User: The target is the bacterial XisI protein.

Target sequence: MEKIDKYSQIIQAILTKYGNYKPKREENKNSLIFDTFNHHYQLIRVGWNNLNRVYHSVMRFDIKNCKIWIQQNMTDVDLAQEILEMGVSKEDIMLGLQPPYKRPYTGYGVA

Starting binder: NVNPSYSMEDYAEDLEKRALAGDKEAFENMKKLLKILEKAGLPKGFSEESFERLKRMIEELDAQ

Computed backbone of the complex, before any changes:
């Protein structure tokens, strides 16, 4: 219980920091979506590049089975390293963007 | 691809500068950051001095 709350706060801090970044185009906006009940956390970008619709998840984390899952990362930021530096052990960091068979070779969580 | 790090300490400093300039959203984010750091602890590279400054600035801005 306290562990999951700590992980939720860490995730919210990381997403809030990156959501504070203004997009280059004024038509685009970063929005934070925090579901603290189901533990789904997103930073999305919404807007337009000229005639092209911009709508996608920039970063997504979930908490499941007491582990932090990195489910989306459309940036060059090493999100796993950021979570590590906030004091989370590698075994509790799940690389959701890697297929299961590759995870044992990453040094992060496997189940 | 490693970009130059954008640390929590950098973020706190940015918020402090913007809040002093009257940005109310930055002030609210300072308060949220403080609560997170109190619960999760200070990350690597976030000094005790920066933590105390964040607390002090929130108190001063809140009194206005």
């Amino acid at each position: 219980m306290e562990k999951i709350d700590k992980y939720s706060q860490i995730i919210q801090a990381i997403l809030t920091k990156y959501g504070n970044y203004k997009p280059k185009r004024e038509e685009n906006k970063n929005s934070l979506i925090f579901d603290t009940f189901n533990h789904h956390y997103q930073l999305i970008r919404v807007g337009w590049n000229n005639l092209n619709r911009v709508y996608h998840s920039v970063m997504r984390f979930d908490i499941k089975n007491c582990k932090i899952w990195i489910q989306q990362n459309m940036t060059d930021v090493d999100l796993a390293q950021e979570i590590l530096e906030m004091g989370v052990s590698k075994e509790d960091i799940m690389l959701g963007l890697q297929p299961p068979y590759k995870r044992p070779y990453t040094g992060y969580g496997v189940a | 691809n490693v970009n130059p790090s954008y640390s929590m300490e950098d973020y706190a400093e940015d918020l402090e500068k913007r809040a002093l300039a009257g940005d109310k959203e930055a002030f609210e984010n300072m308060k949220k950051l403080l609560k997170i750091l109190e619960k999760a602890g200070l990350p690597k590279g976030f000094s005790e001095e920066s933590f105390e400054r964040l607390k002090r600035m929130i108190e001063e801005l809140d009194a206005q």

Expert: Every structure and outcome here is predicted, and none rests on a binding measurement.

User: What does A40V do to the binder?

Expert: It ranks far higher and is kept. The starting design has no reliably placed complex, whereas Val40, in the binder's second helix, rests against target Lys6 and Ile10. The larger, branched side chain probably supplies a hydrophobic anchor that alanine is too small to provide.

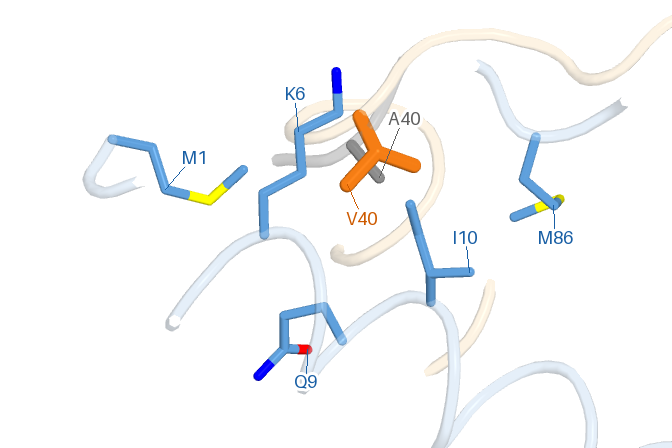
A40V near target Lys6 and Ile10, with the old side chain gray, the new one orange and target residues blue. Each close-up shows one of several predicted models, with close polar atoms joined by dashes; the text follows the consensus of the predictions, so the two can differ.

User: And Y11F+R18Q, in the first helix?

Expert: This mutant ranks higher, so both swaps carry forward. Binder Phe11 lies against target Thr16, Lys17 and Asn20, as the tyrosine does, and Gln18 keeps the arginine's hydrogen bond to target Asn20. The pair sheds a hydroxyl and a positive charge, but the unchanged contacts don't explain the gain.

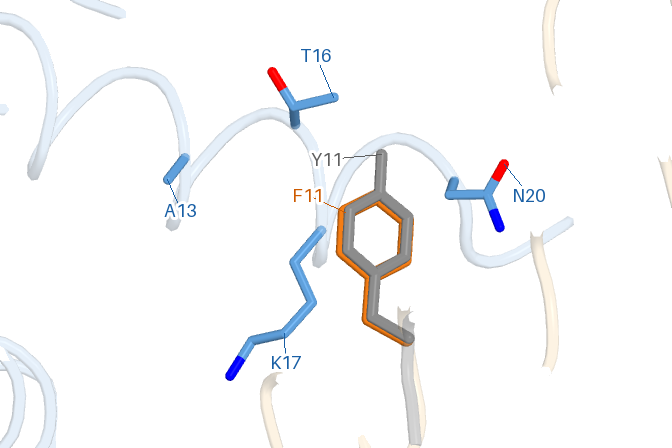
Y11F beside target Thr16, Lys17 and Asn20.

User: What about P4K+Y6R+M8Q+F11H?

Expert: It ranks far lower and is dropped. In the best design so far, binder Pro4 has no lasting contact, but Tyr6 packs against target Lys17 and Tyr18, Met8 against Ala13, Ile14, Lys17 and Met86, and Phe11 against Thr16, Lys17 and Asn20. The mutant cannot be placed with confidence, plausibly because polar or charged groups replace so much nonpolar surface.

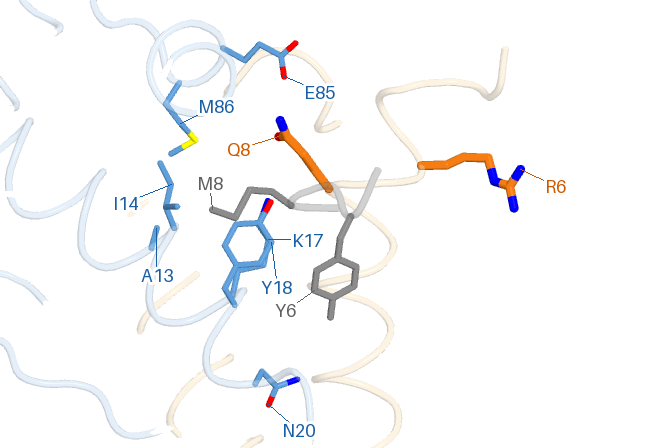
M8Q and Y6R laid onto the earlier pose, near target Ile14, Lys17, Tyr18 and Met86.

User: How does V2I+K39L fare?

Expert: Lower than the best design so far, so neither swap stays. Binder position 2 makes no steady contact either way. Lys39 packs against target Met1, while Leu39 only grazes Lys6, and binder Gln18 loses its hydrogen bond to Asn20. Either loss could matter.

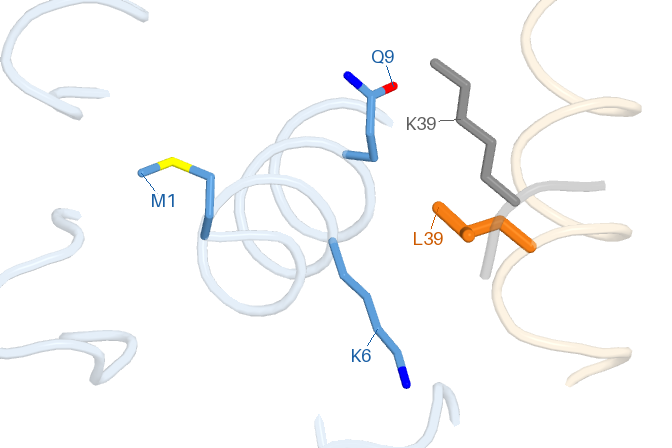
K39L near target Met1, Lys6 and Gln9.

User: And L42I alone?

Expert: The mutant ranks lower, and Leu42 stays. Neither side chain at this binder loop position holds a contact with the target, so contacts offer no explanation. Isoleucine branches closer to the backbone and might disturb the loop.

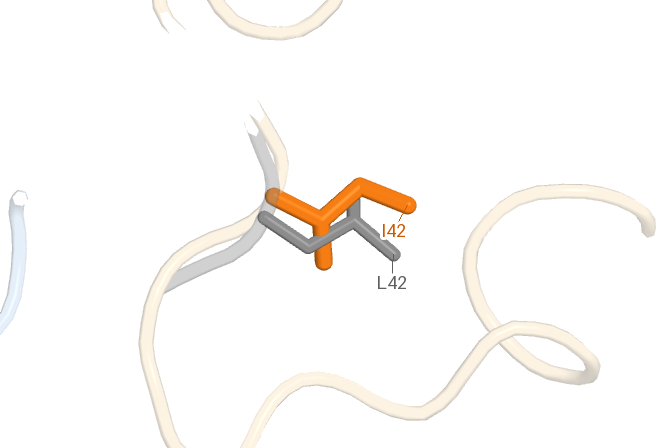
L42I, with no target residue close enough to draw.

User: What happens with P4E+F11L?

Expert: The design ranks far lower and is set aside. Binder position 4 remains off the target, while Leu11 keeps target Lys17 and Asn20 but misses Thr16. Elsewhere, binder Tyr6 loses Tyr18, Gln18 its hydrogen bond to Asn20, and Lys44 its packing against Glu85. Leucine may cover this patch less well than a flat ring, though removing proline could also loosen the loop.

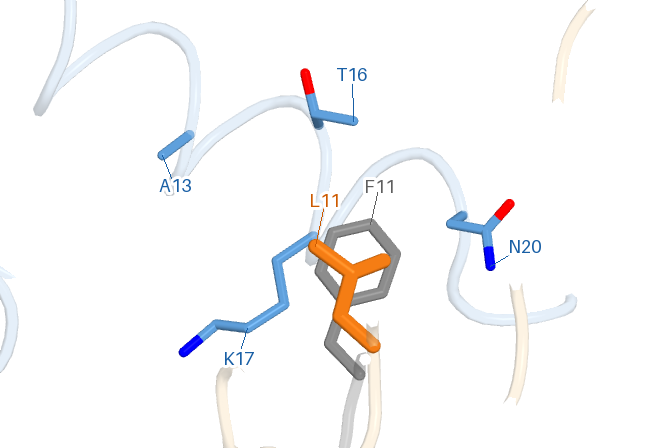
F11L, from P4E+F11L, beside target Thr16, Lys17 and Asn20.

User: And N1D+F11L?

Expert: That pairing also ranks far lower and is discarded. Binder Asp1 brushes target Tyr21 and Arg45, where Asn1 has no steady partner, and Val2 and Asn3 now meet Tyr21. However, Leu11 again misses Thr16, and Gln18's hydrogen bond goes. The shared F11L is the likely culprit, although it is not tested alone.

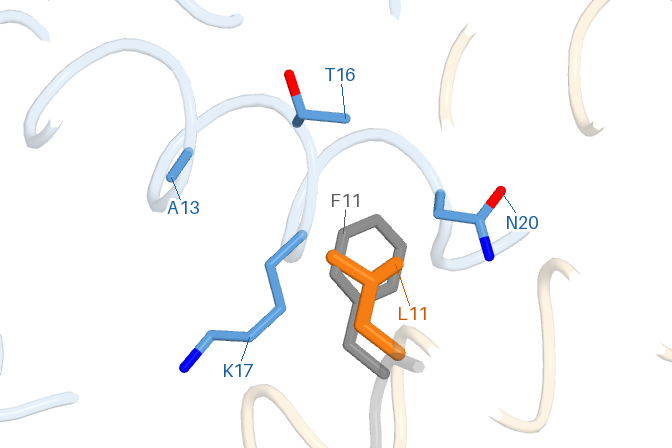
F11L, from N1D+F11L, beside target Thr16, Lys17 and Asn20.

User: What does N3R+Q18M+N29Q+I36V give?

Expert: A design that ranks lower and is not kept. Binder Arg3 and Gln29 add only glancing contacts, with target Asp76 and Asn20 respectively. Met18 gives up the hydrogen bond to Asn20, Val36 keeps Gln9 but loses the isoleucine's contact with Ala13, and Lys39 leaves Met1. Faint new contacts seem not to repay those losses.

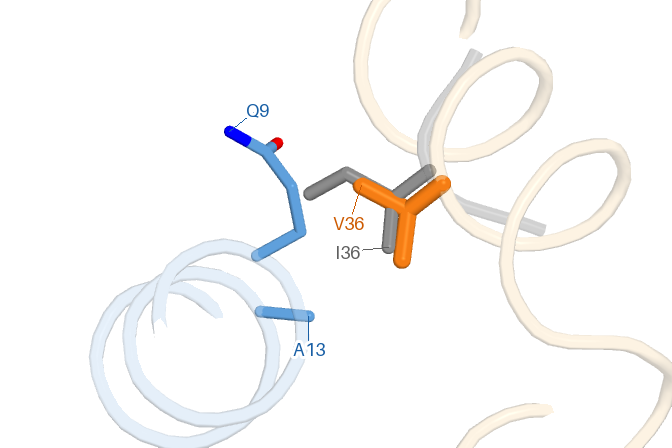
I36V near target Gln9 and Ala13.

User: How about I36V+K39L?

Expert: Together they rank higher, giving a new best design so far. Binder Val36 retains both target Gln9 and Ala13, and Leu39 extends the lysine's contact with Met1 to Lys6 and Gln9. This comes despite binder Gln18 losing its hydrogen bond to Asn20, Pro43 its packing against Met86, and Lys44 its backbone hydrogen bond with Glu85.

Each swap appears in an earlier mutant that ranks lower, so context matters. Perhaps the smaller valine lets leucine settle against the nonpolar stem of target Lys6.

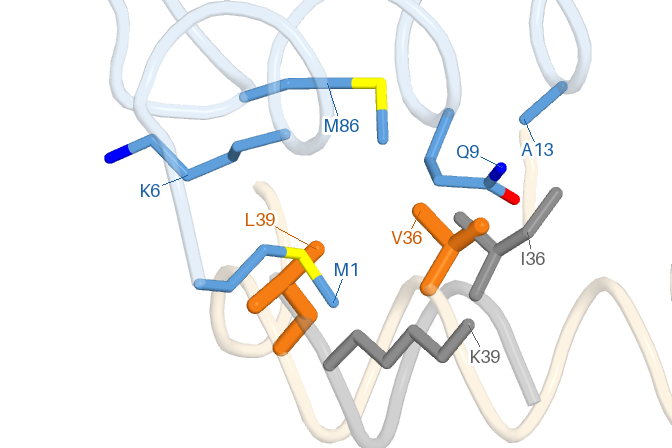
I36V+K39L near target Met1, Lys6, Gln9 and Ala13.

User: What comes of Y6K+M8F+Q18L+N29D?

Expert: It ranks far lower, and none of it carries forward. Binder Tyr6 by now packs against target Lys17, Tyr18 and Tyr21. Lys6 loses the Tyr18 packing, though it adds a backbone hydrogen bond there. Phe8 keeps the methionine's partners, positions 18 and 29 remain marginal, and binder Pro4 and Pro43 even gain contacts. Trading a ring for a positive charge beside target Lys17 may hurt, but the contacts explain little of so large a drop.

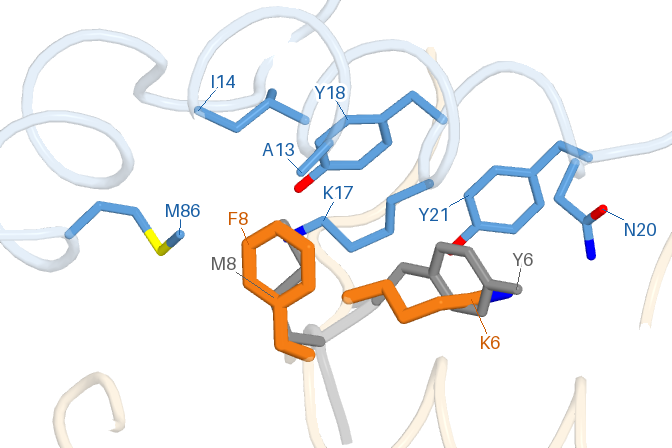
Y6K and M8F near target Ile14, Lys17, Tyr18, Tyr21 and Met86.

User: And V2I by itself?

Expert: It ranks about the same and is not adopted. Binder Val2 touches target Asp76 in the best design so far, while Ile2 finds no steady partner. That contact apparently counts for little.

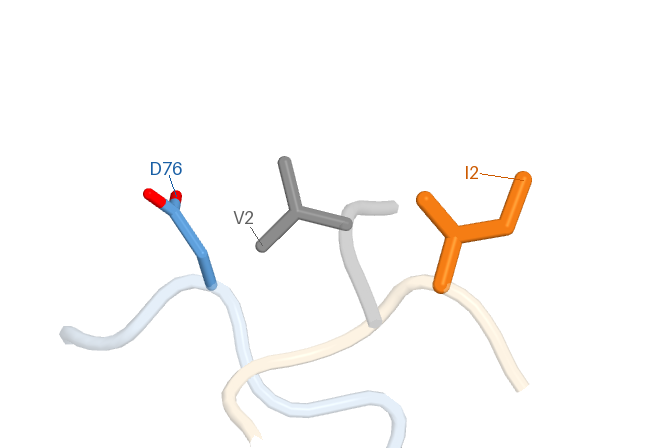
V2I near target Asp76.

User: What about N1H+V2L+Y6R+F11T?

Expert: This mutant ranks far lower and is dropped. No dependable complex emerges. The original Asn1 and Val2 touch target Asp76, but the likelier cause is removing both binder rings, Tyr6 and Phe11, which flank target Lys17.

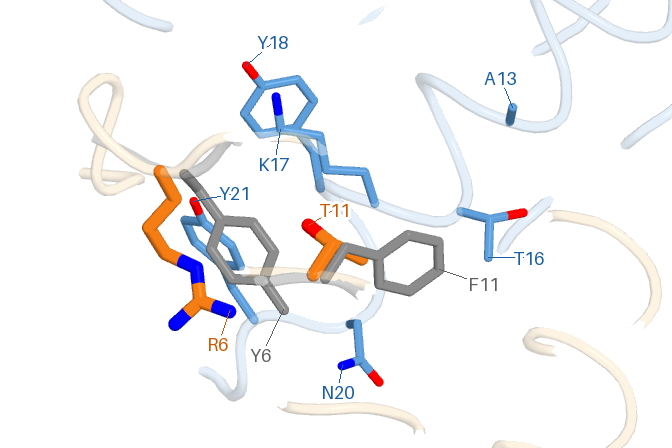
Y6R and F11T near target Thr16, Lys17, Tyr18 and Tyr21.

User: How does L15F do?

Expert: Far lower, so Leu15 stays. This residue in the binder's first helix only skims target Asn20, yet phenylalanine leaves the binder without a convincing placement. A bulky ring may crowd the interface edge or upset the binder's own helix packing.

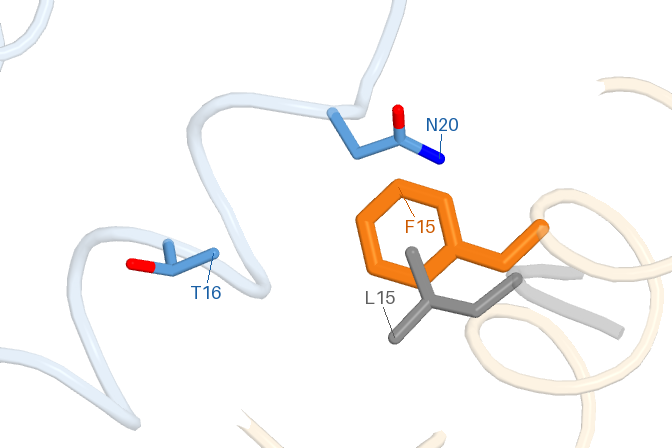
L15F near target Thr16 and Asn20.

User: And F11L+L15Y?

Expert: It too ranks far lower and is discarded. The position of the binder becomes uncertain, so a ring at 15, near target Asn20, does not make up for removing the one that covers Thr16, Lys17 and Asn20 from position 11. Both swaps resemble earlier setbacks, and either could be responsible.

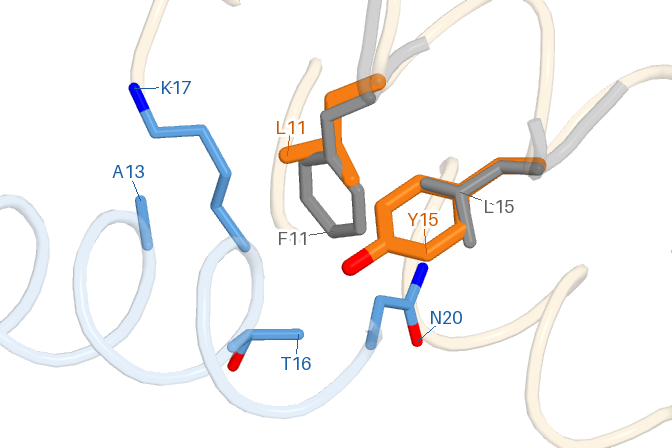
F11L+L15Y near target Thr16, Lys17 and Asn20.

User: What does D14G+Q18R do?

Expert: The pair ranks far lower and is not retained. Binder Arg18 restores the hydrogen bond to target Asn20 and Pro43 regains Met86, while Gly14 loses only the aspartate's light touch on Asn20. The contacts don't account for the fall; glycine may destabilize the first helix.

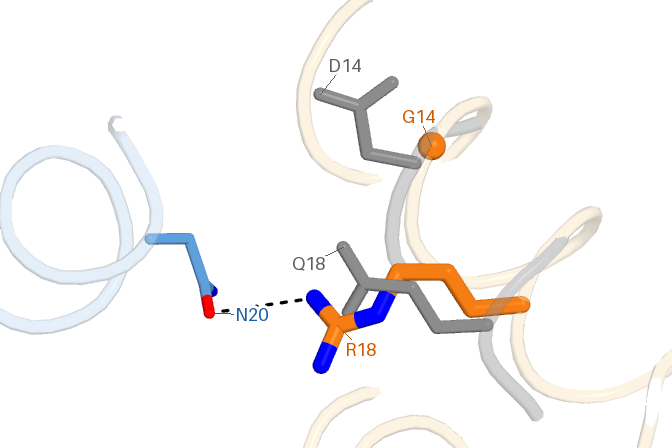
D14G+Q18R near target Asn20.

User: And N1D+V2I+N3D+E59A?

Expert: This one ranks higher, and all the swaps are kept. Binder residues 1 and 2 leave target Asp76. Asp1 forms a salt bridge with Arg45 and a backbone hydrogen bond to Tyr21, and Ile2 packs against Tyr18, Tyr21 and Thr75. Asp3, previously a free asparagine, packs against Tyr21 and makes a backbone hydrogen bond to it, while binder Pro4 gains Asp76 and Val77. Position 59, in the third helix, contacts the target neither before nor after.

Since V2I alone changes little, the gain plausibly comes from the tail settling as a unit, with charge pairing helping to position the hydrophobic side chain.

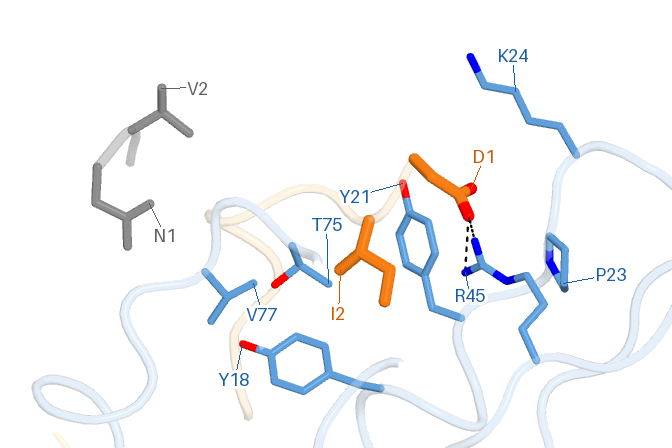
V2I and N1D near target Tyr18, Tyr21, Arg45 and Thr75, with the old binder laid onto the new pose.

User: Which design is best overall, and what does this target want?

Expert: That mutant is best, ranking far higher than the start, with a confidently predicted interface. It carries N1D+V2I+N3D+Y11F+R18Q+I36V+K39L+A40V+E59A.

Final binder: DIDPSYSMEDFAEDLEKQALAGDKEAFENMKKLLKVLELVGLPKGFSEESFERLKRMIAELDAQ

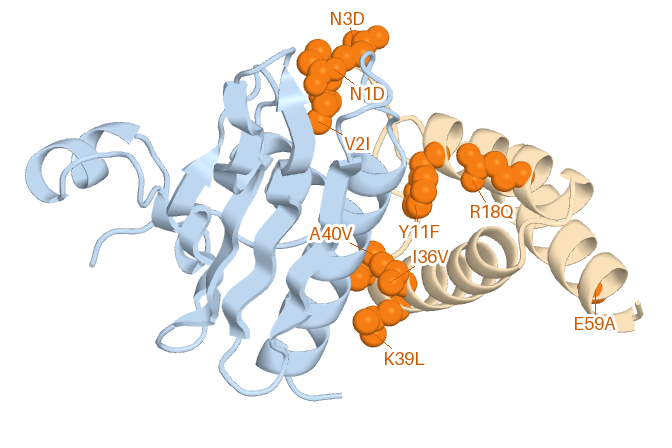
The final complex, with the target pale blue, the binder pale orange and side chains that differ from the start as orange spheres.

The predictions favor nonpolar cover along the target helix running from Lys6 to Asn20. The clearest case is binder Val40 against target Lys6 and Ile10, supported by the aliphatic pair Val36 and Leu39. Further along, they favor aromatic binder residues at 6 and 11 around target Lys17, and a hydrophobic Met8 against Ala13, Ile14 and Met86, though these rest on combined swaps. In the tail, they favor aspartates at 1 and 3 around Ile2, engaging target Tyr21 and Arg45.

They disfavor a ring at binder position 15, isoleucine at 42, and combinations that remove the rings at 6 or 11 or put glycine at 14. A hydrogen bond from binder position 18 to target Asn20 appears dispensable.